User: The target is a bacterial four helix bundle protein.

Target sequence: MLKKNILYEKTFKFSVRIVKLYKYLIDYRKEYVISKQILRSGTSIGANVKEGIVAQSKRDFLSKMYIALKEASETEYWLELLKETGYIDGKMFNSIIEDCKEISKILCATVRTTKERI

Starting binder: MEEIEKILERVKNNPEALRAFLKALKKIDFYYMFKELRNGSLSEDEEEFLKFIQRLVKEAREILAKM

This is the structural model for those sequences.
């Protein structure tokens, strides 16, 4: 069950990437404030998806997916800020934000599909 | 990796040599961390090597801090 959950798999892998980004920012860029913000928001995406897996109702599941979407949007904001302030370059930004946008698309599709089931 | 560990043993009592060694290790660490962030992943061999380098960076820093 969990092994075939593509959304969970992708959000967990994204969390791993965010932790590695965090370590890069603190170790090599000496950025200690925005890095903590993106760590929290970026890893919270998968955490909320995980909570959705054990949801007891359709409403509870959707609530967790919407929270995950909010966290993905916040993560995109922090990535844009890190790029604009020179802490990450364009290639690094594009690689990471592409993953985040893919996750957002899957979350939106999951919400839409869940709402359409009657 | 064994050859790099032997270098640490040779330089650990000489602060100038140890600082130079640490500087070289940190360049390698940066290269692989940067590559991974830009490309999304490293190979299994590259990941193992990076972990090894990071361990040596930590060891060199701890030795230097006691001098």
């Amino acid at each position: 069950m969990l092994k075939k959950n593509i959304l969970y798999e992708k959000t967990f892998k994204f969390s791993v990437r965010i932790v590695k980004l965090y370590k890069y920012l603190i170790d090599y860029r000496k950025e200690y404030v925005i890095s903590k913000q993106i760590l929290r928001s970026g890893t919270s995406i998968g955490a909320n998806v995980k909570e959705g897996i054990v949801a007891q109702s359709k409403r509870d599941f959707l609530s967790k997916m919407y929270i995950a979407l909010k966290e993905a949007s916040e993560t995109e904001y922090w990535l844009e800020l890190l790029k604009e302030t020179g802490y990450i370059d364009g290639k690094m930004f594009n690689s990471i934000i592409e993953d985040c946008k893919e996750i957002s698309k899957i979350l939106c599709a999951t919400v839409r599909t869940t709402k359409e089931r009657i | 990796m064994e050859e790099i560990e032997k270098i640490l043993e040779r330089v650990k009592n000489n602060p100038e040599a140890l600082r130079a060694f640490l500087k070289a290790l940190k360049k390698i660490d940066f290269y692989y961390m940067f590559k991974e962030l830009r490309n999304g992943s490293l190979s299994e061999d590259e990941e193992e090597f990076l972990k090894f380098i990071q361990r040596l960076v930590k060891e060199a820093r701890e030795i230097l801090a006691k001098m």

Reply: All structures and outcomes here are computed predictions, untested by experiment.

User: With the starting binder as the template, what does R38K do?

Reply: The binder's Arg38, in its second helix, forms a salt bridge with target Asp89 and lies against Lys91 and Met92. The mutant scores far below the template. The model cannot place it reliably on the target. Since lysine keeps the positive charge, arginine's reach or its broad guanidinium group may matter in this setting.

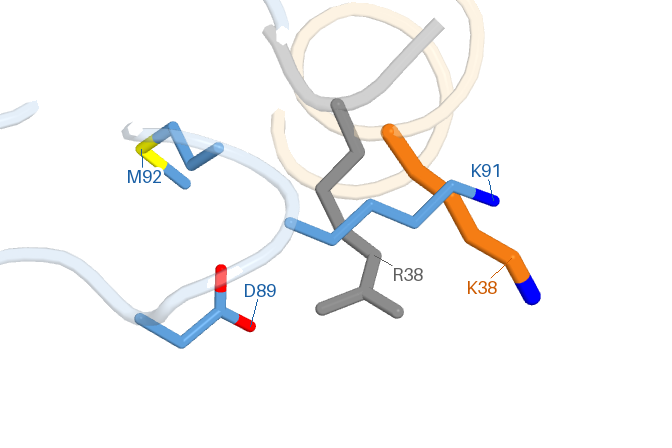
R38K overlaid on the template's pose, with the old side chain gray, the new one orange, and target Asp89, Lys91 and Met92 blue. Each close-up shows one of several predicted models, with close polar atoms joined by dashes; a bond that most other predictions lack is treated as absent in the text.

User: What about F30M with L37I?

Reply: In the same binder helix, Phe30 touches target Tyr24 and Tyr28. Binder Leu37 sits among target Lys20, Leu21, Tyr24 and Met92, with a backbone hydrogen bond to Arg17. Predicted binding is weaker, and the new contacts are uncertain. Isoleucine branches close to the backbone and may fit poorly, but either substitution could be responsible.

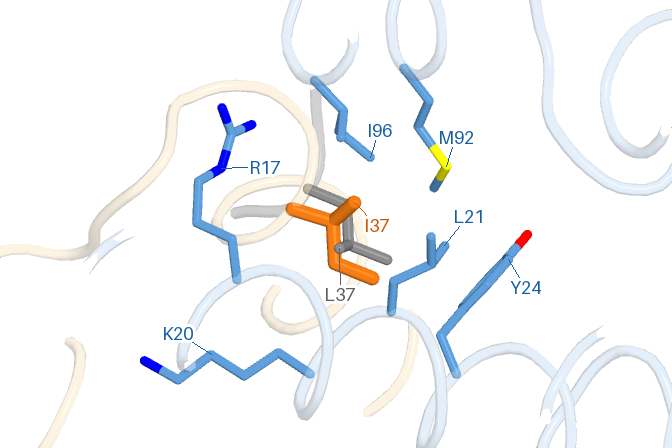
L37I among target Arg17, Lys20, Leu21, Tyr24 and Met92.

User: And L37K alone?

Reply: This replaces the leucine lodged against target Leu21, Tyr24 and Met92. By the model, the mutant is far less likely to bind. No dependable arrangement emerges, probably because burying a charge in this largely hydrophobic patch, near the target's positive Arg17 and Lys20, is costly.

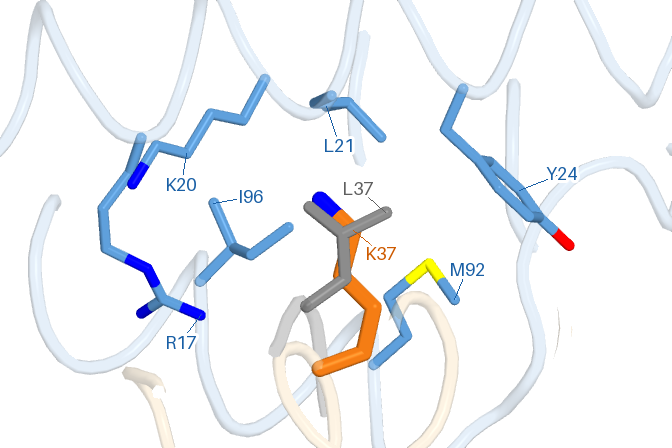
L37K overlaid on the template's pose, near target Arg17, Lys20, Leu21, Tyr24 and Met92.

User: How does F30K fare?

Reply: Binder Phe30 rests against target Tyr24 and Tyr28. The mutant scores above the template and takes its place. The new Lys30 touches only Tyr28, and binder Asn39 loses its hydrogen bond to target Lys91, so the contacts do not explain the gain. Perhaps lysine's carbon chain covers the tyrosine well enough while its charged tip stays in water.

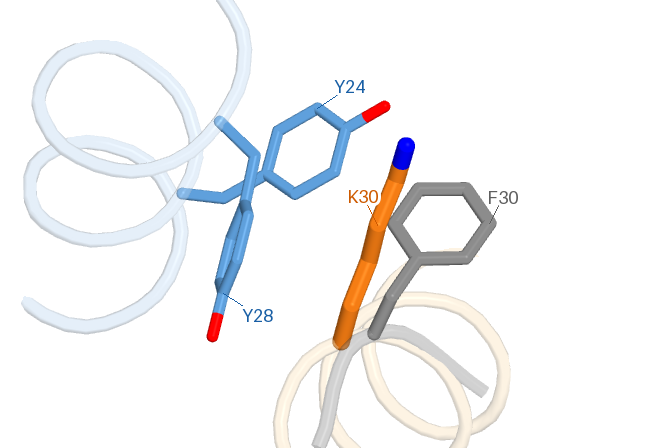
F30K beside target Tyr24 and Tyr28.

User: What does K26R do on this template?

Reply: Lys26, earlier in the binder's second helix, makes a backbone hydrogen bond with target Tyr28. Predicted binding is about the same, so the substitution is not kept. Arginine retains that bond and leans on Tyr28, but also comes near the target's own Lys30. The extra packing and the charge repulsion may cancel.

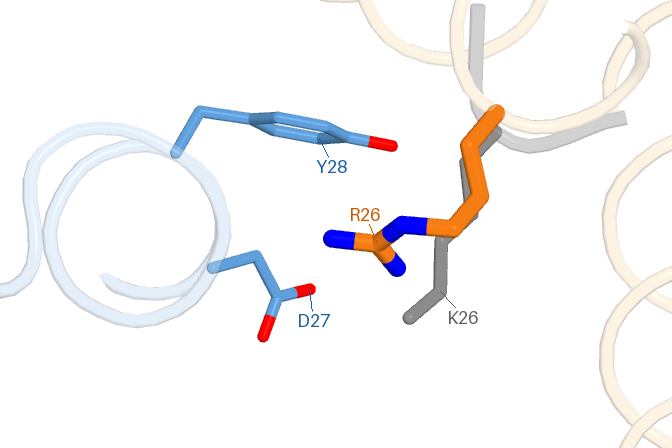
K26R beside target Asp27 and Tyr28.

User: What happens with F34E and R38S together?

Reply: Binder Phe34, also in the second helix, contacts target Tyr24 and Met92. In this template, binder Arg38 pairs with target Asp89, touches Lys91 and Met92, and has a backbone hydrogen bond to Ser95. The model rates the mutant more likely to bind, and it becomes the template.

Glu34 keeps phenylalanine's neighbours and adds a hydrogen bond to target Tyr24, while Ser38 reaches only target Lys91. Elsewhere, target Lys20 gains a salt bridge to binder Glu47 and loses contact with binder Leu37. The new polar bonds may outweigh the loss of arginine, though neither substitution is tested alone.

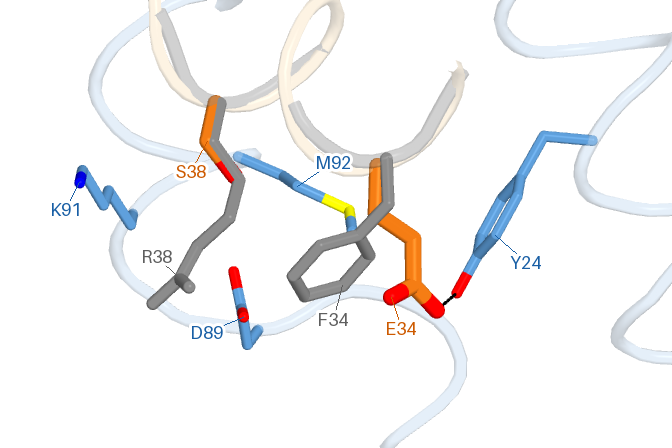
F34E and R38S with target Tyr24, Asp89, Lys91 and Met92.

User: And K26R combined with L37K?

Reply: Binder Lys26 has its backbone bond to target Tyr28, and binder Leu37 nestles against target Leu21, Tyr24 and Met92. Predicted binding is far weaker, with no trustworthy placement of the binder. The earlier single substitutions point to the charge at position 37 as the likely cause.

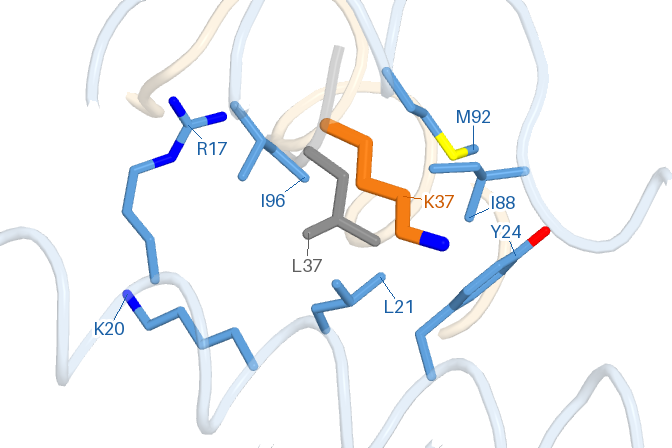
L37K overlaid on the template's pose, near target Leu21, Tyr24, Ile88 and Met92.

User: What about K66S and M67Q?

Reply: Binder Lys66 ends the third helix and Met67 follows it, neither in steady contact with the target. The mutant scores about level with the template, which stays. The new residues make no lasting contact either, which probably explains the tie. The bridge from binder Glu47 to target Lys20 disappears, suggesting that it contributes little.

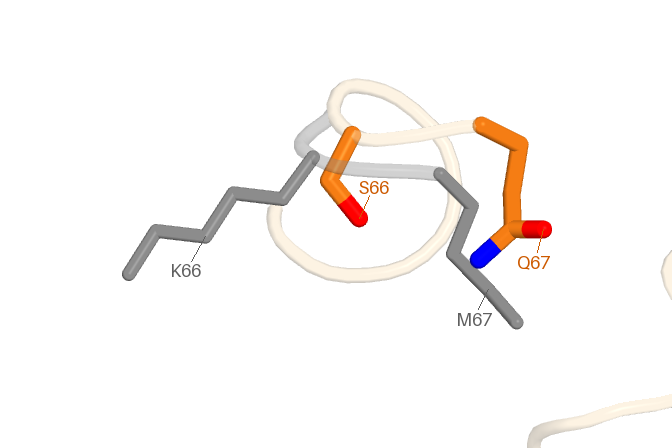
K66S and M67Q, with no target residue close enough to draw.

User: How do S38R and S43P fare?

Reply: Binder Ser38 touches target Lys91, while Ser43 lies in a binder loop with no steady partner on the target. Predicted binding is stronger, and this mutant is the new template. The restored Arg38 regains its salt bridge to target Asp89 and lies along Lys91 and Met92. Pro43 makes no steady contact, and binder Glu47 loses its bridge to target Lys20. Arginine's contacts are a plausible reason for the gain, but proline could also help by stiffening the loop.

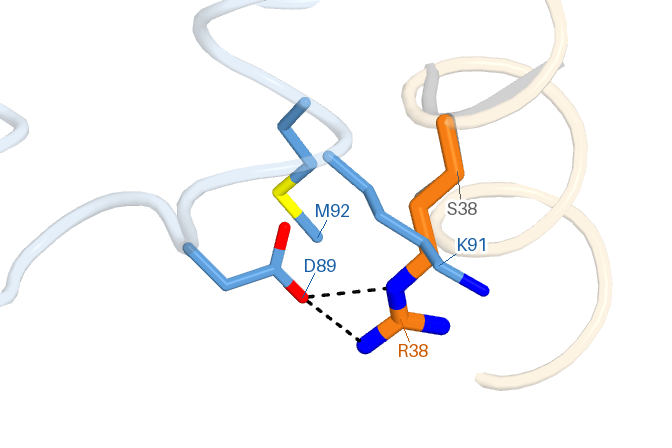
S38R with target Asp89, Lys91 and Met92.

User: What comes of K30I with R38L?

Reply: Binder Lys30 leans on target Tyr28, and binder Arg38 meets target Asp89, Lys91 and Met92. This mutant is much less likely to bind, by the model. Its position on the target is unresolved. Leucine cannot pair with Asp89, which may be part of the reason, but the isoleucine could share the blame.

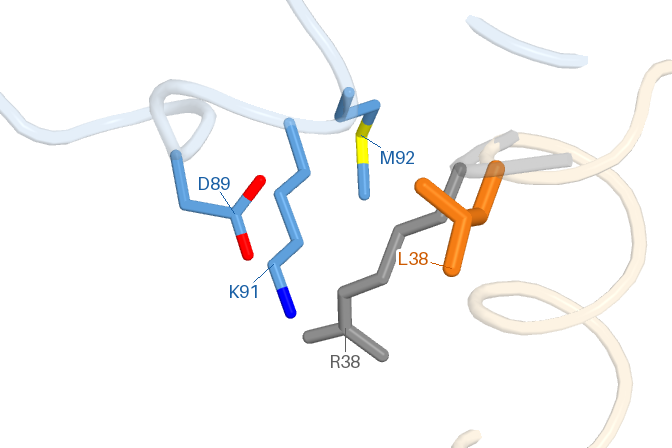
R38L with target Asp89, Lys91 and Met92.

User: And K30Y with E36R?

Reply: Binder Lys30 contacts target Tyr28, and Glu36, further along the same binder helix, rests against target Lys20 in a salt bridge. The pair scores far below the template, and the model settles on no convincing complex. Reversing the charge facing Lys20 probably turns attraction into repulsion, although the tyrosine's effect cannot be separated out.

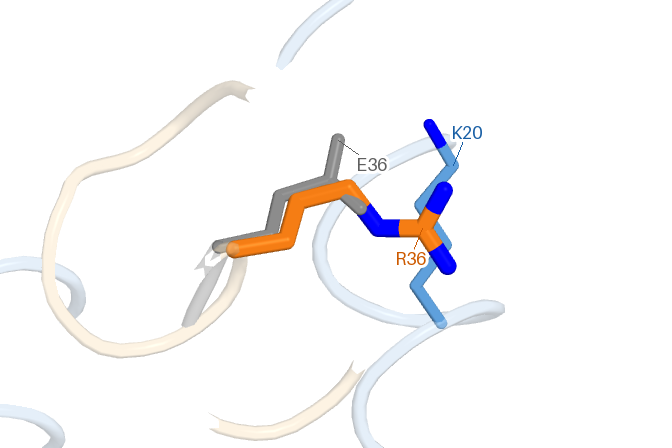
E36R beside target Lys20.

User: What about D29E with L37K?

Reply: Asp29, in the binder's second helix, touches target Tyr28 and hydrogen bonds to it. Binder Leu37 occupies the target's hydrophobic patch. Predicted binding is much weaker, and no reliable contacts can be read. L37K does similar damage alone, so this says little about glutamate at position 29.

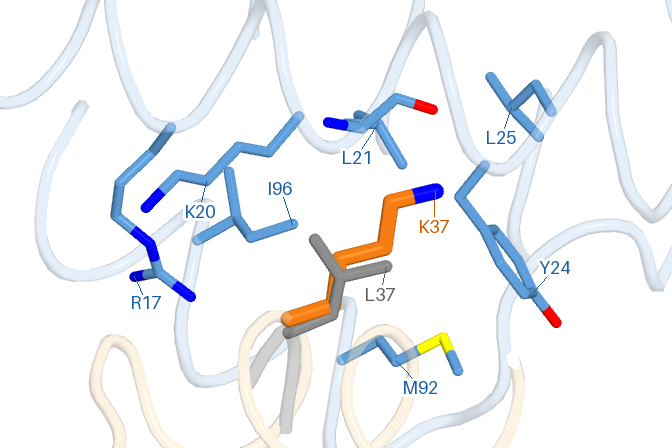
L37K overlaid on the template's pose, near target Leu21, Tyr24, Leu25 and Met92.

User: What do K26I and M33E do?

Reply: Binder Lys26 now lies against target Tyr28 as well as making its backbone bond. Met33, on the same binder helix, stretches across target Lys23, Tyr24 and Tyr28. The model finds the mutant less likely to bind. Ile26 still touches Tyr28 but lacks the hydrogen bond, Glu33 only grazes the tyrosines, and binder Asp29 no longer presses against Tyr28. Glutamate is probably a poor replacement for methionine's flexible, nonpolar chain over these rings, though both substitutions may contribute.

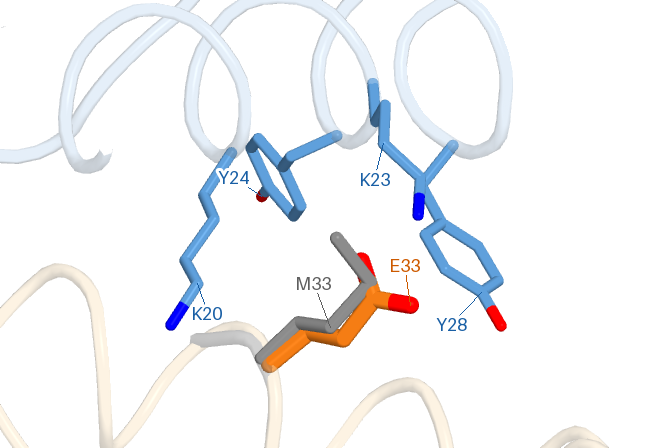
M33E with target Lys20, Lys23, Tyr24 and Tyr28.

User: How about A17L and D29G?

Reply: Ala17, early in the binder's second helix, has no steady contact with the target, whereas binder Asp29 touches and hydrogen bonds to target Tyr28. The mutant scores below the template. Leu17 finds no partner, and Gly29 loses the bond and hardly reaches the ring. That loss, along with glycine's tendency to loosen a helix, is the likelier explanation, but an effect of Leu17 is not excluded.

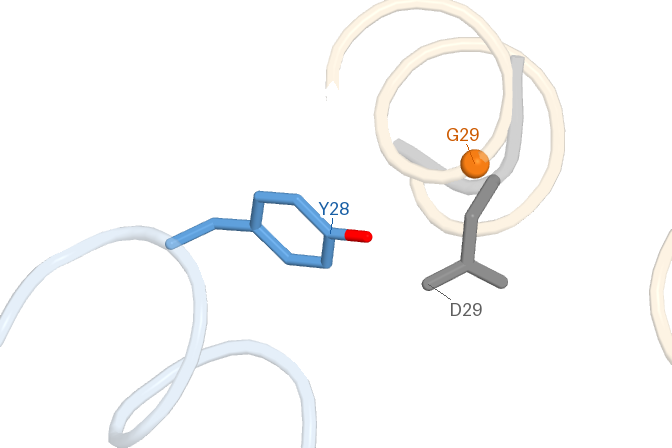
D29G beside target Tyr28.

User: What does R38M do alone?

Reply: Binder Arg38 bridges to target Asp89 while lying along Lys91 and Met92. With methionine, predicted binding is weaker. Met38 keeps the packing and makes a backbone hydrogen bond to target Ser95, but the salt bridge is gone. This suggests that packing supplies only part of what arginine offers.

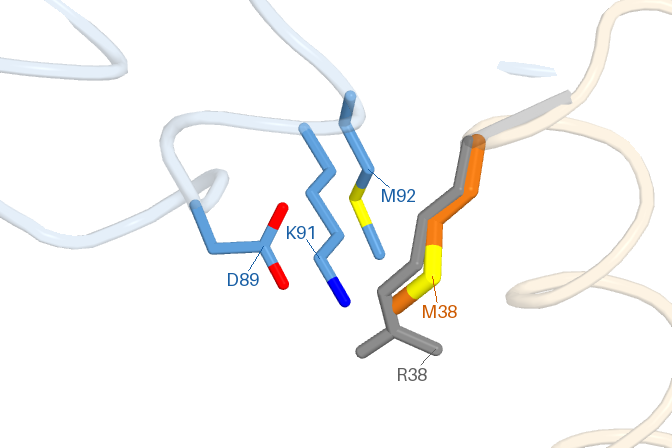
R38M with target Asp89, Lys91 and Met92.

User: And K30R with L37Y?

Reply: Binder Lys30 touches target Tyr28, and binder Leu37 fits between target Leu21, Tyr24 and Met92. By the model, binding is far less likely, and how the chains would meet is unclear. Tyrosine may be too bulky or polar for leucine's place, although K30R is not tested separately.

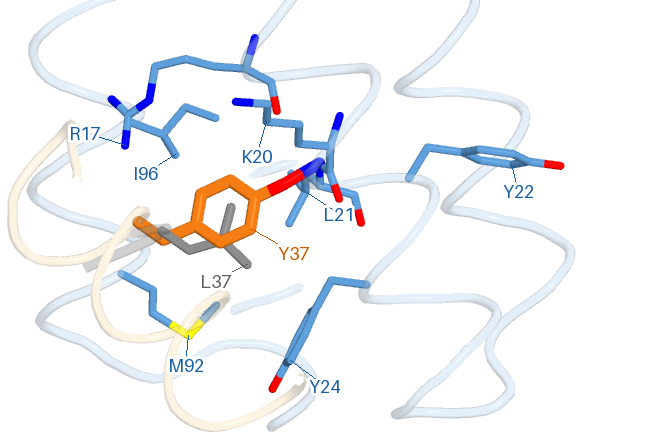
L37Y among target Leu21, Tyr22, Tyr24, Met92 and Ile96.

User: What about L37A?

Reply: Binder Leu37 contacts target Leu21, Tyr24 and Met92 and makes a backbone hydrogen bond to Arg17. The mutant scores far below the template. Ala37 keeps the backbone bond and the contact with Met92, but falls short of Leu21 and Tyr24. Being nonpolar is apparently not enough, as the side chain also seems to need the size to fill this patch.

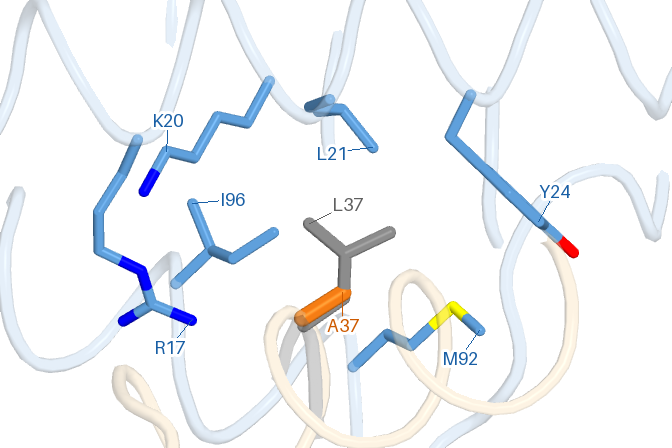
L37A among target Arg17, Leu21, Tyr24 and Met92.

User: Which design is best overall?

Reply: It is the template carrying F30K, F34E and S43P, with arginine back at position 38. It scores far above the starting binder, and its interface is predicted with confidence.

Final binder: MEEIEKILERVKNNPEALRAFLKALKKIDKYYMEKELRNGSLPEDEEEFLKFIQRLVKEAREILAKM

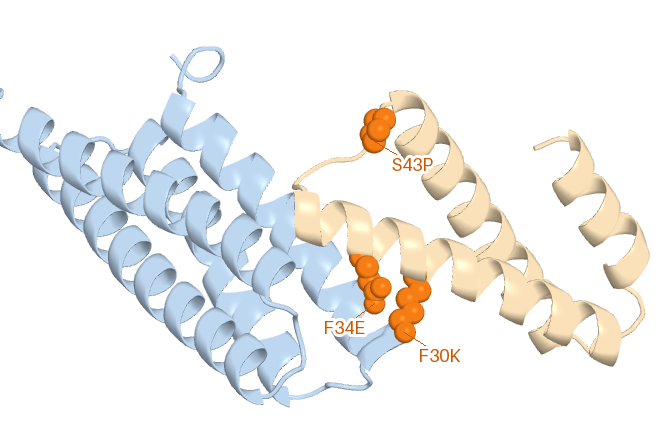
The whole final complex, with the target pale blue, the binder pale orange, and side chains that differ from the start as orange spheres.

User: What does this target want from a binder?

Reply: The predictions favor a helix with a nonpolar centre and polar partners around it. At the centre, they favor leucine at binder position 37, against target Leu21, Tyr24 and Met92, and methionine at 33, across target Lys23, Tyr24 and Tyr28.

Around these, they favor arginine at 38 for target Asp89, glutamate at 36 for target Lys20, and aspartate at 29 to hydrogen bond with target Tyr28, which binder Lys26 also contacts. The target's tyrosines do not seem to need aromatic partners. Lysine scores above phenylalanine at binder position 30, and glutamate at 34 can both touch Tyr24 and hydrogen bond to it. The evidence for binder positions 29, 33, 34, 36 and 43 is less firm, because it comes from paired substitutions.

The clearest things to avoid, by the model, are a small or positively charged residue at 37 and lysine or methionine in place of Arg38. The paired mutants also caution against isoleucine or tyrosine at 37, leucine at 38, a positive charge at 36, a negative charge at 33 and glycine at 29.